# Side-chain swaps in a nanobody designed against ribosomal protein bS16

The target was bS16, a protein of the small ribosomal subunit, from Chloroflexota. The site examined combined strand and helix surfaces with neighbouring loops.

Target sequence: MIKLRLRRTGSKKRPSYRIVVAPSTAPRDGRFLEIVGYYNPLNDPPTVSVKEARLFHWLSVGGQMTDSLKRILKYHGTIERYNLFKSGELTKEDLDVDTDKEGKVAESTETEVSEVEAPEIEMPEVELPTSG

Starting nanobody (the binder): QVQLVESGGGLVQAGGSLRLSCAASGFTLDDYTTWWYRQAPGKEREWVAAILGLIDDTWYADSVKGRFTISRDNAKNTVYLQMNSLKPEDTAVYYCNVRRIVGLSGSESYWGQGTQVTVSA

Predicted structure:
């Protein structure tokens, strides 16, 4: 089974999260198959970035989101867009488009660069830092 | 209708402790990231601590790490800042702020009015 979840990364003074695809049997801190986005809760305003085509592919083949990821993507509007994609109201050409500008500048044929795993080992694996 | 209210500030001697509260009404806190900021006279507002909604992840500024603890009680719709080992440089007005992502580039944000903390030498 495939899970989509948040993986803590970044520096100790500015931690952030990657949205990753991983086998459900993999340790949270272990190997993952793909990075499909990021979440920076400490930005002002907080930010989410999603590779929609990749995310929707994994969801369509039965990938399961954790509750925290699902809620974040719900407030971002990604869940609604996935439902529109499933219904056919959005197509592949509608995904990953820069909504600030209609230039199609972001979606060339080989723009997906997914290779960054630099500092993921430092962070505790067990969920989150205990706050209470 | 929508409010954040800080409380629990006051005057305390160095080495003492205070617990600040940030209580929300008109909305629920559990989806919001809650921040504590502080601002000393004549200085810029600075971040102190944060706790994520939905996720129990917390972060602290280096100047307060180990002394301050942020926590959330969802049943009371309140976030707390426990401040221990207080120092005169912790003197400031403390503000809570909550933020949540709305859409691709938007957010909801609310600020409290602040509570004064004064730490005497």
């Amino acid at each position: 089974m495939i899970k989509l979840r948040l993986r803590r990364t970044g520096s100790k003074k500015r931690p952030s999260y990657r949205i990753v695809v991983a086998p459900s049997t993999a340790p949270r801190d272990g190997r993952f198959l793909e990075i499909v986005g990021y979440y920076n809760p400490l930005n002002d305003p907080p930010t989410v970035s999603v590779k929609e085509a990749r995310l929707f592919h994994w969801l369509s083949v039965g990938g399961q989101m954790t509750d925290s990821l699902k809620r974040i993507l719900k407030y971002h509007g990604t869940i609604e867009r996935y439902n529109l994609f499933k219904s056919g109201e959005l197509t592949k050409e509608d995904l990953d488009v820069d909504t600030d500008k209609e230039g199609k500048v972001a979606e060339s044929t080989e723009t997906e660069v997914s290779e960054v795993e630099a500092p993921e080992i430092e962070m505790p694996e067990v969920e989150l830092p205990t706050s209470g | 209708q929508v409010q954040l209210v800080e409380s629990g500030g006051g005057l305390v001697q160095a080495g003492g402790s205070l617990r600040l509260s940030c209580a929300a009404s008109g909305f629920t806190l559990d989806d919001y990231t809650t921040w504590w900021y502080r601002q000393a006279p004549g200085k810029e507002r600075e971040w102190v601590a944060a706790i994520l909604g939905l996720i129990d992840d917390t972060w602290y500024a280096d100047s307060v790490k180990g002394r301050f603890t942020i926590s959330r009680d969802n049943a009371k719709n309140t976030v707390y800042l426990q401040m221990n080992s207080l120092k005169p440089e912790d003197t400031a007005v403390y503000y809570c702020n909550v933020r949540r992502i709305v859409g691709l580039s938007g957010s909801e944000s609310y600020w409290g009015q602040g509570t004064q903390v004064t730490v005497s030498a």

All structures and binding changes were computed, not measured in the lab. Numbering runs sequentially along each chain, not by an antibody scheme. Swaps were always in the binder, and each mutant was made from and compared with the running best, initially the starting nanobody.

## 1. Ile55→Gly, Thr58→Ile and Leu104→Val

On this prediction, Ile55→Gly and Thr58→Ile in CDR2, with Leu104→Val in CDR3, weakened binding. Neither the starting nanobody nor the mutant had a reliable placement on the target, so contacts could not explain the result. The swaps were dropped.

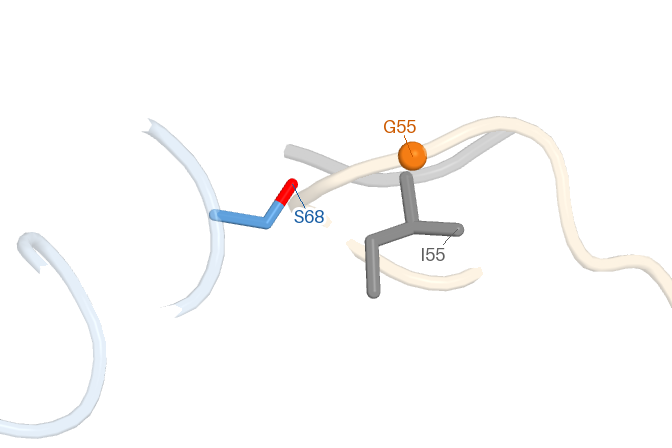
Ile55→Gly near target Ser68, with the old binder overlaid on the new pose; the old side chain is gray, the new residue orange and the target blue. Each close-up shows one of several predicted models, with close polar atoms joined by dashes; the description keeps to bonds found in a majority of the models.

## 2. Gly103→Gln

With Gly103→Gln in CDR3, predicted binding came out stronger than for the running best. The binder now adopted a defined pose, in which Gln103 lay against target Pro45. That contact may have helped settle the loop, though there was no reliable earlier pose for comparison. This mutant became the running best.

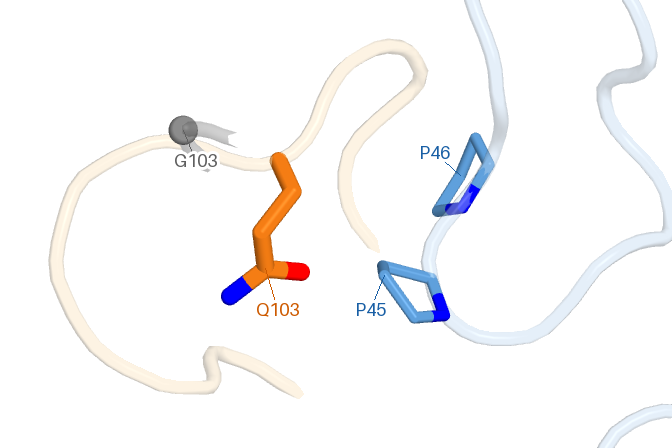
Gly103→Gln with target Pro45 and Pro46, the old binder overlaid on the new pose.

## 3. Asp57→Glu

The CDR2 swap Asp57→Glu fell far short of the running best in predicted binding. Asp57 had rested against target Arg8 and Tyr17, forming a salt bridge with the first and a hydrogen bond with the second. The mutant had no dependable pose. Glutamate keeps the charge but is one methylene longer, which may have upset this arrangement. Asp57 was kept.

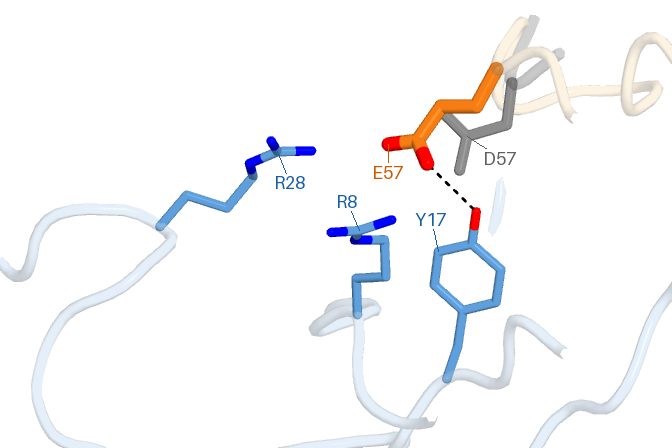
Asp57→Glu with target Arg8, Tyr17 and Arg28.

## 4. Thr58→Ala

In the model, Thr58→Ala in CDR2 made essentially no difference to binding. Both residues only grazed target Arg8, suggesting that threonine's hydroxyl and methyl groups added little. The running best was unchanged.

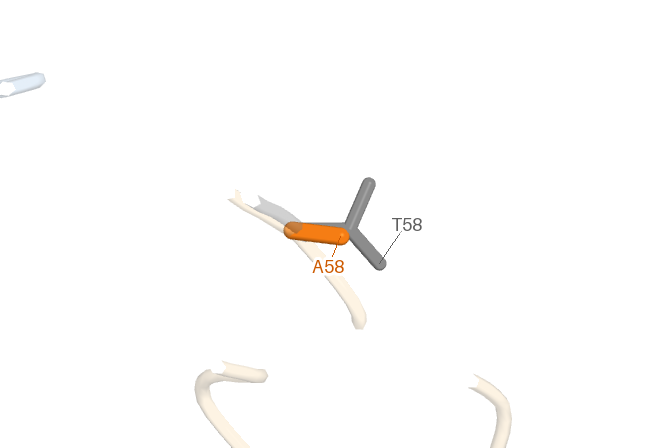
Thr58→Ala, with no target residue near enough to be drawn.

## 5. Thr33→Asp, Gln103→Gly and Leu104→Tyr

With Thr33→Asp in CDR1 and Gln103→Gly and Leu104→Tyr in CDR3, computed binding came out stronger. Thr33 had made no consistent contact, whereas Asp33 hydrogen-bonded to target Tyr39. Position 103 exchanged its packing on target Pro45 for a backbone-to-backbone hydrogen bond with target Tyr75.

Leu104 had leaned on Tyr75. Tyr104 instead lay against target Glu52, His76, Gly77, Thr78 and Arg81, hydrogen-bonding to Glu52 and Thr78 and pairing backbones with His76. A ring tipped with a hydroxyl plausibly suited this polar patch.

The pose also moved. Binder Trp35 gained packing on target Pro15 and Pro41, and binder Trp47 on Pro15, while binder Asp31 and Leu54 lost contacts with target Arg71. No single swap could be credited, and all three were carried forward.

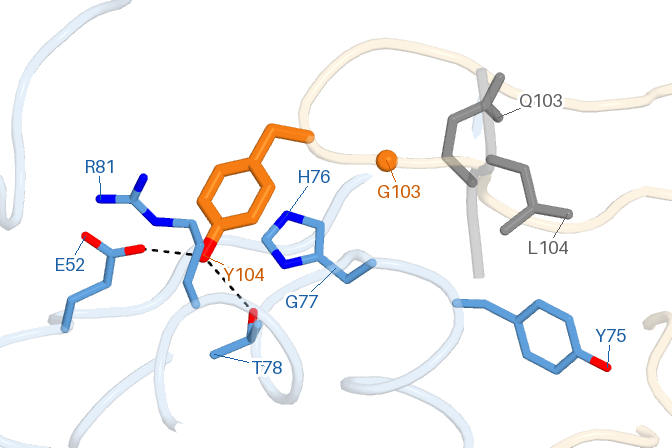
Leu104→Tyr and Gln103→Gly with target Glu52, Tyr75, His76, Gly77, Thr78 and Arg81, the old binder overlaid on the new pose.

## 6. Ser105→Arg

Ser105→Arg in CDR3 matched the running best in predicted binding. Serine had no lasting target contact, and arginine only brushed target Asp98 and Glu102 in a shifted pose. The opposite charges formed no salt bridge, and the swap was not kept.

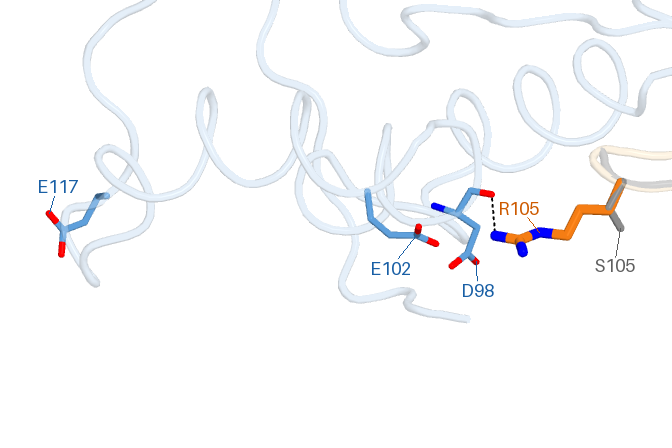
Ser105→Arg with target Asp98, Glu102 and Glu117.

## 7. Asp57→Glu

On this prediction, Asp57→Glu, now made in the Asp33/Gly103/Tyr104 background, left binding about the same. Glu57 kept the hydrogen bond to target Tyr17 but lost the salt bridge to target Arg8. As the pose shifted, binder Asp33 lost its bond to target Tyr39 and binder Trp35 its proline packing, while binder Asp30 and Asp31 engaged target Arg71.

These changes may have balanced out. The contrast with mutant 3 suggested that the cost of this swap depended on the rest of the interface. Asp57 stayed.

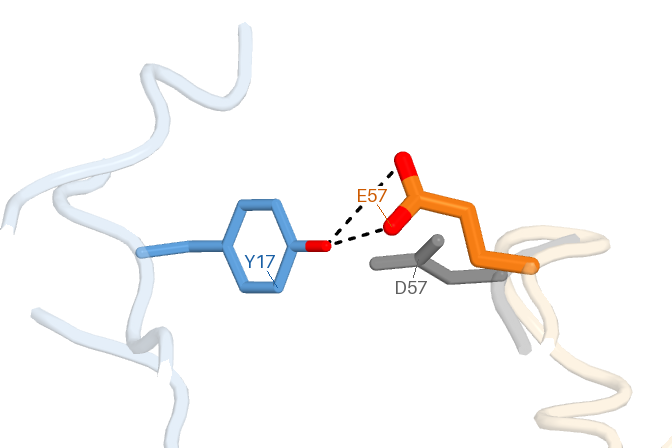
Asp57→Glu with target Tyr17, the old binder overlaid on the new pose.

## 8. Ser107→Gly

With Ser107→Gly in CDR3, modelled binding came out stronger than for the running best. Serine had pressed against target Pro45, which glycine scarcely reached, and binder framework residue Trp111 gained a hydrogen bond to target Asp44. Removing the side chain may have given the binder room or flexibility to fit this target loop. Gly107 was carried forward.

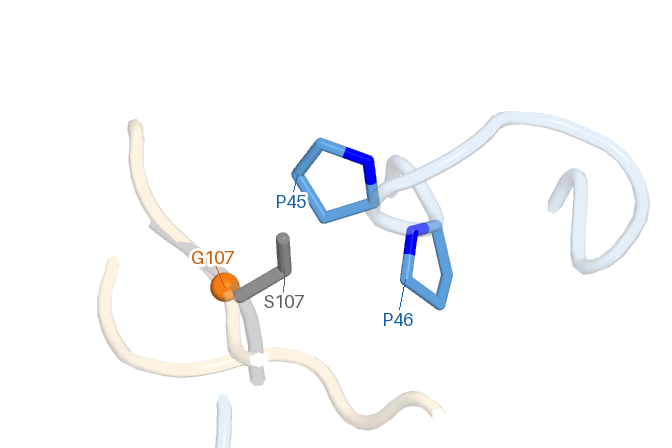
Ser107→Gly with target Pro45 and Pro46.

## 9. Asp57→Asn, Tyr104→Leu and Gly107→Ser

The combination of Asp57→Asn in CDR2 with Tyr104→Leu and Gly107→Ser in CDR3 greatly underperformed the running best in predicted binding. Neutral Asn57 kept the bond to target Tyr17 but could not form the Arg8 salt bridge. Leu104 retained only packing on target His76 out of tyrosine's many contacts, while Ser107, like glycine, just grazed target Pro45.

The pose shifted, and binder Trp35 and Trp47 lost proline contacts, although binder Leu54 gained contacts with target Ser68 and Arg71. Losing Tyr104 probably contributed, but its share was not isolated. All three swaps were discarded.

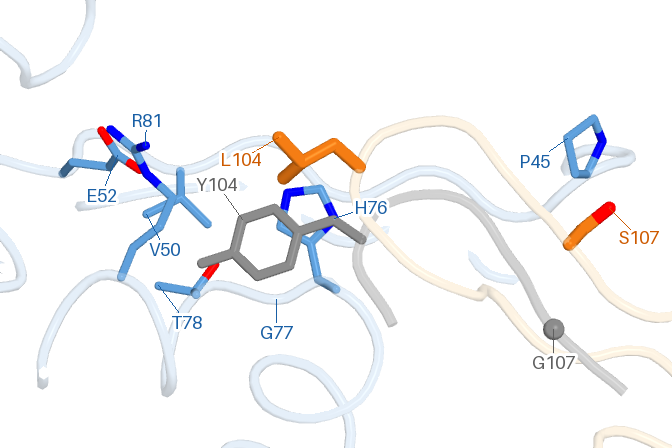
Tyr104→Leu and Gly107→Ser with target Pro45, Val50, Glu52, His76, Gly77, Thr78 and Arg81.

## 10. Arg99→Ser

In the model, Arg99→Ser in CDR3 weakened binding. Arginine had hydrogen-bonded to the backbone of target Pro41, Leu42 and Asn43 and lain against Asp44 and Pro46. Serine kept only the Pro46 contact, presumably because it lacked the reach and multiple hydrogen-bond donors needed to span this loop. Arg99 was retained.

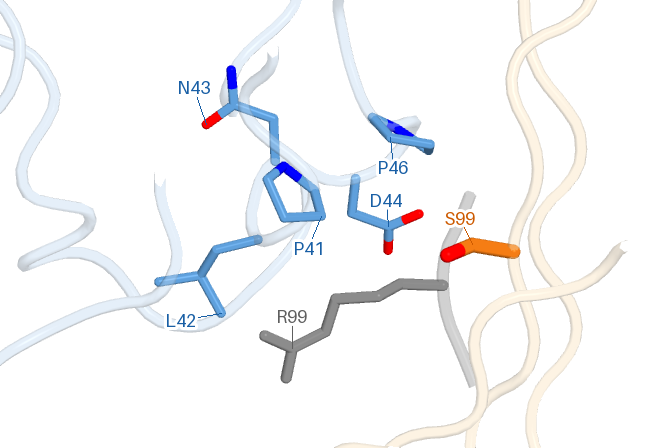
Arg99→Ser with target Pro41, Leu42, Asn43, Asp44 and Pro46.

## 11. Val102→Tyr

With Val102→Tyr in CDR3, predicted binding came out about equal to the running best. Both side chains made only marginal contact with target Tyr75, so the larger ring apparently found nothing useful to pack against. Val102 stayed.

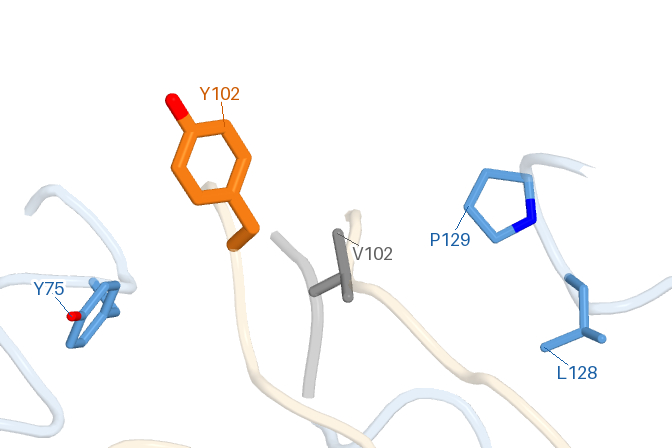
Val102→Tyr with target Tyr75, Leu128 and Pro129.

## 12. Gly107→Ala

Gly107→Ala in CDR3 ranked below the running best in computed binding. The added methyl brought position 107 back against target Pro45, and binder Trp111 lost its hydrogen bond to target Asp44. This mirrored mutant 8 and suggested that even a small side chain here hindered the fit. Gly107 was kept.

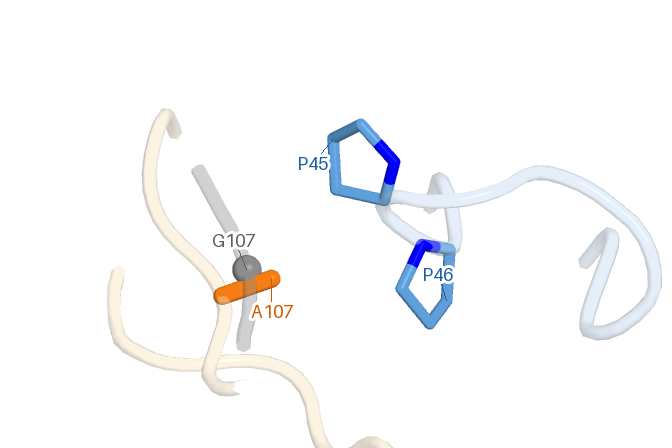
Gly107→Ala with target Pro45 and Pro46.

## 13. Asp33→Glu, Leu54→Ile and Tyr104→His

On this prediction, Asp33→Glu in CDR1, Leu54→Ile in CDR2 and Tyr104→His in CDR3 together left binding much as it was. Glu33 kept the bond to target Tyr39 and added packing on Pro41 and Pro46. Ile54 lacked leucine's backbone hydrogen bond to target Arg71 but packed on Ser68 and Arg71 as well as Ile72 and Tyr75.

His104 lost the bonds to target Glu52 and Thr78, kept the backbone pairing and packing with His76, and met target Thr99. Binder Trp59 lost contact with target Arg14. Either the gains offset the losses or tyrosine's hydroxyl was dispensable. The set was not adopted.

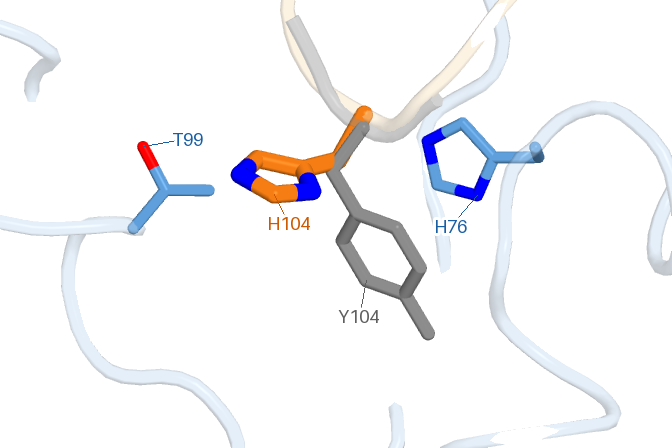
Tyr104→His with target His76 and Thr99, the old binder overlaid on the new pose.

## 14. Asp30→Glu

With Asp30→Glu in CDR1, modelled binding came out level with the running best. Asp30 had no persistent contact, whereas Glu30 made a backbone hydrogen bond to target Arg71, and binder Arg99 gained a salt bridge to target Asp44. Why these additions brought no benefit was unclear. Asp30 remained.

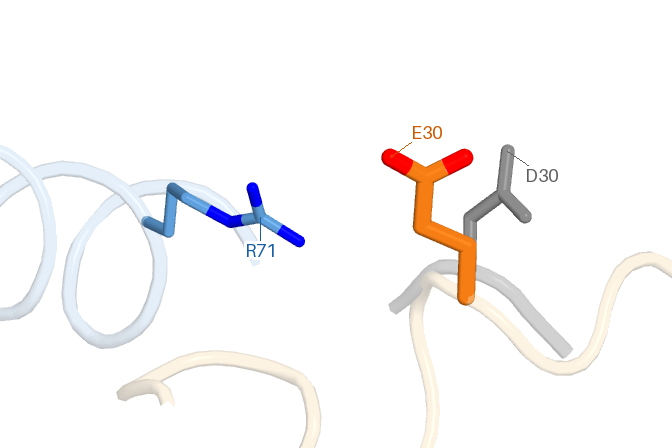
Asp30→Glu with target Arg71.

## 15. Ser109→Lys

Ser109→Lys in CDR3 underperformed the running best in predicted binding. Lysine replaced serine's hydrogen bond to target Asp44 with packing and a salt bridge. In CDR2, however, Ile55 lost contact with target Tyr39 and Trp59 with target Lys12 and Arg14, although Leu54 gained packing on target Arg71. The longer side chain may have nudged the binder off its seat. Ser109 was kept.

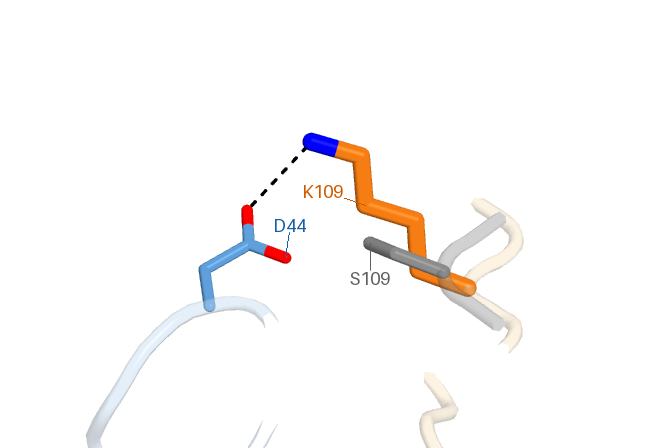
Ser109→Lys with target Asp44.

## Best design and what the target favored

The best design was mutant 8, which carried Thr33→Asp, Leu104→Tyr and Ser107→Gly, with position 103 back at its original glycine. Its interface was modelled with confidence, and its predicted binding far exceeded that of the starting nanobody.

Final sequence: QVQLVESGGGLVQAGGSLRLSCAASGFTLDDYDTWWYRQAPGKEREWVAAILGLIDDTWYADSVKGRFTISRDNAKNTVYLQMNSLKPEDTAVYYCNVRRIVGYSGGESYWGQGTQVTVSA

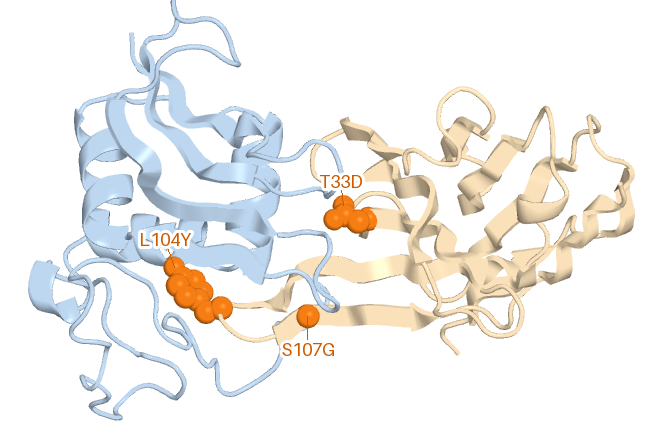
The final complex, with the target in pale blue, the binder in pale orange and side chains that differ from the start as orange spheres.

In CDR3, the predictions favored a long hydrogen-bond donor at 99, where arginine spanned the target's Pro41–Pro46 loop. They also favored glycine at 107 and a small polar serine at 109, which joined binder Trp111 in bonding to target Asp44. Gly103 and Tyr104 paired backbones with target Tyr75 and His76. A polar aromatic at 104 appeared to suit that patch, although the position was never varied alone.

In CDR1 and CDR2, the favored design placed acids at 33, facing target Tyr39, and at 57, facing Arg8 and Tyr17, where aspartate was the safer choice. Binder Trp35, Trp47 and Trp59 packed around target Pro15, while Leu54 and Ile55 covered target Ile72, though their individual contributions were not isolated.

The predictions argued against shortening Arg99 to serine, adding a side chain at 107, or placing lysine at 109, even for a salt bridge. Swaps at the lightly engaged positions 30, 58, 102 and 105 offered no predicted gain when made alone.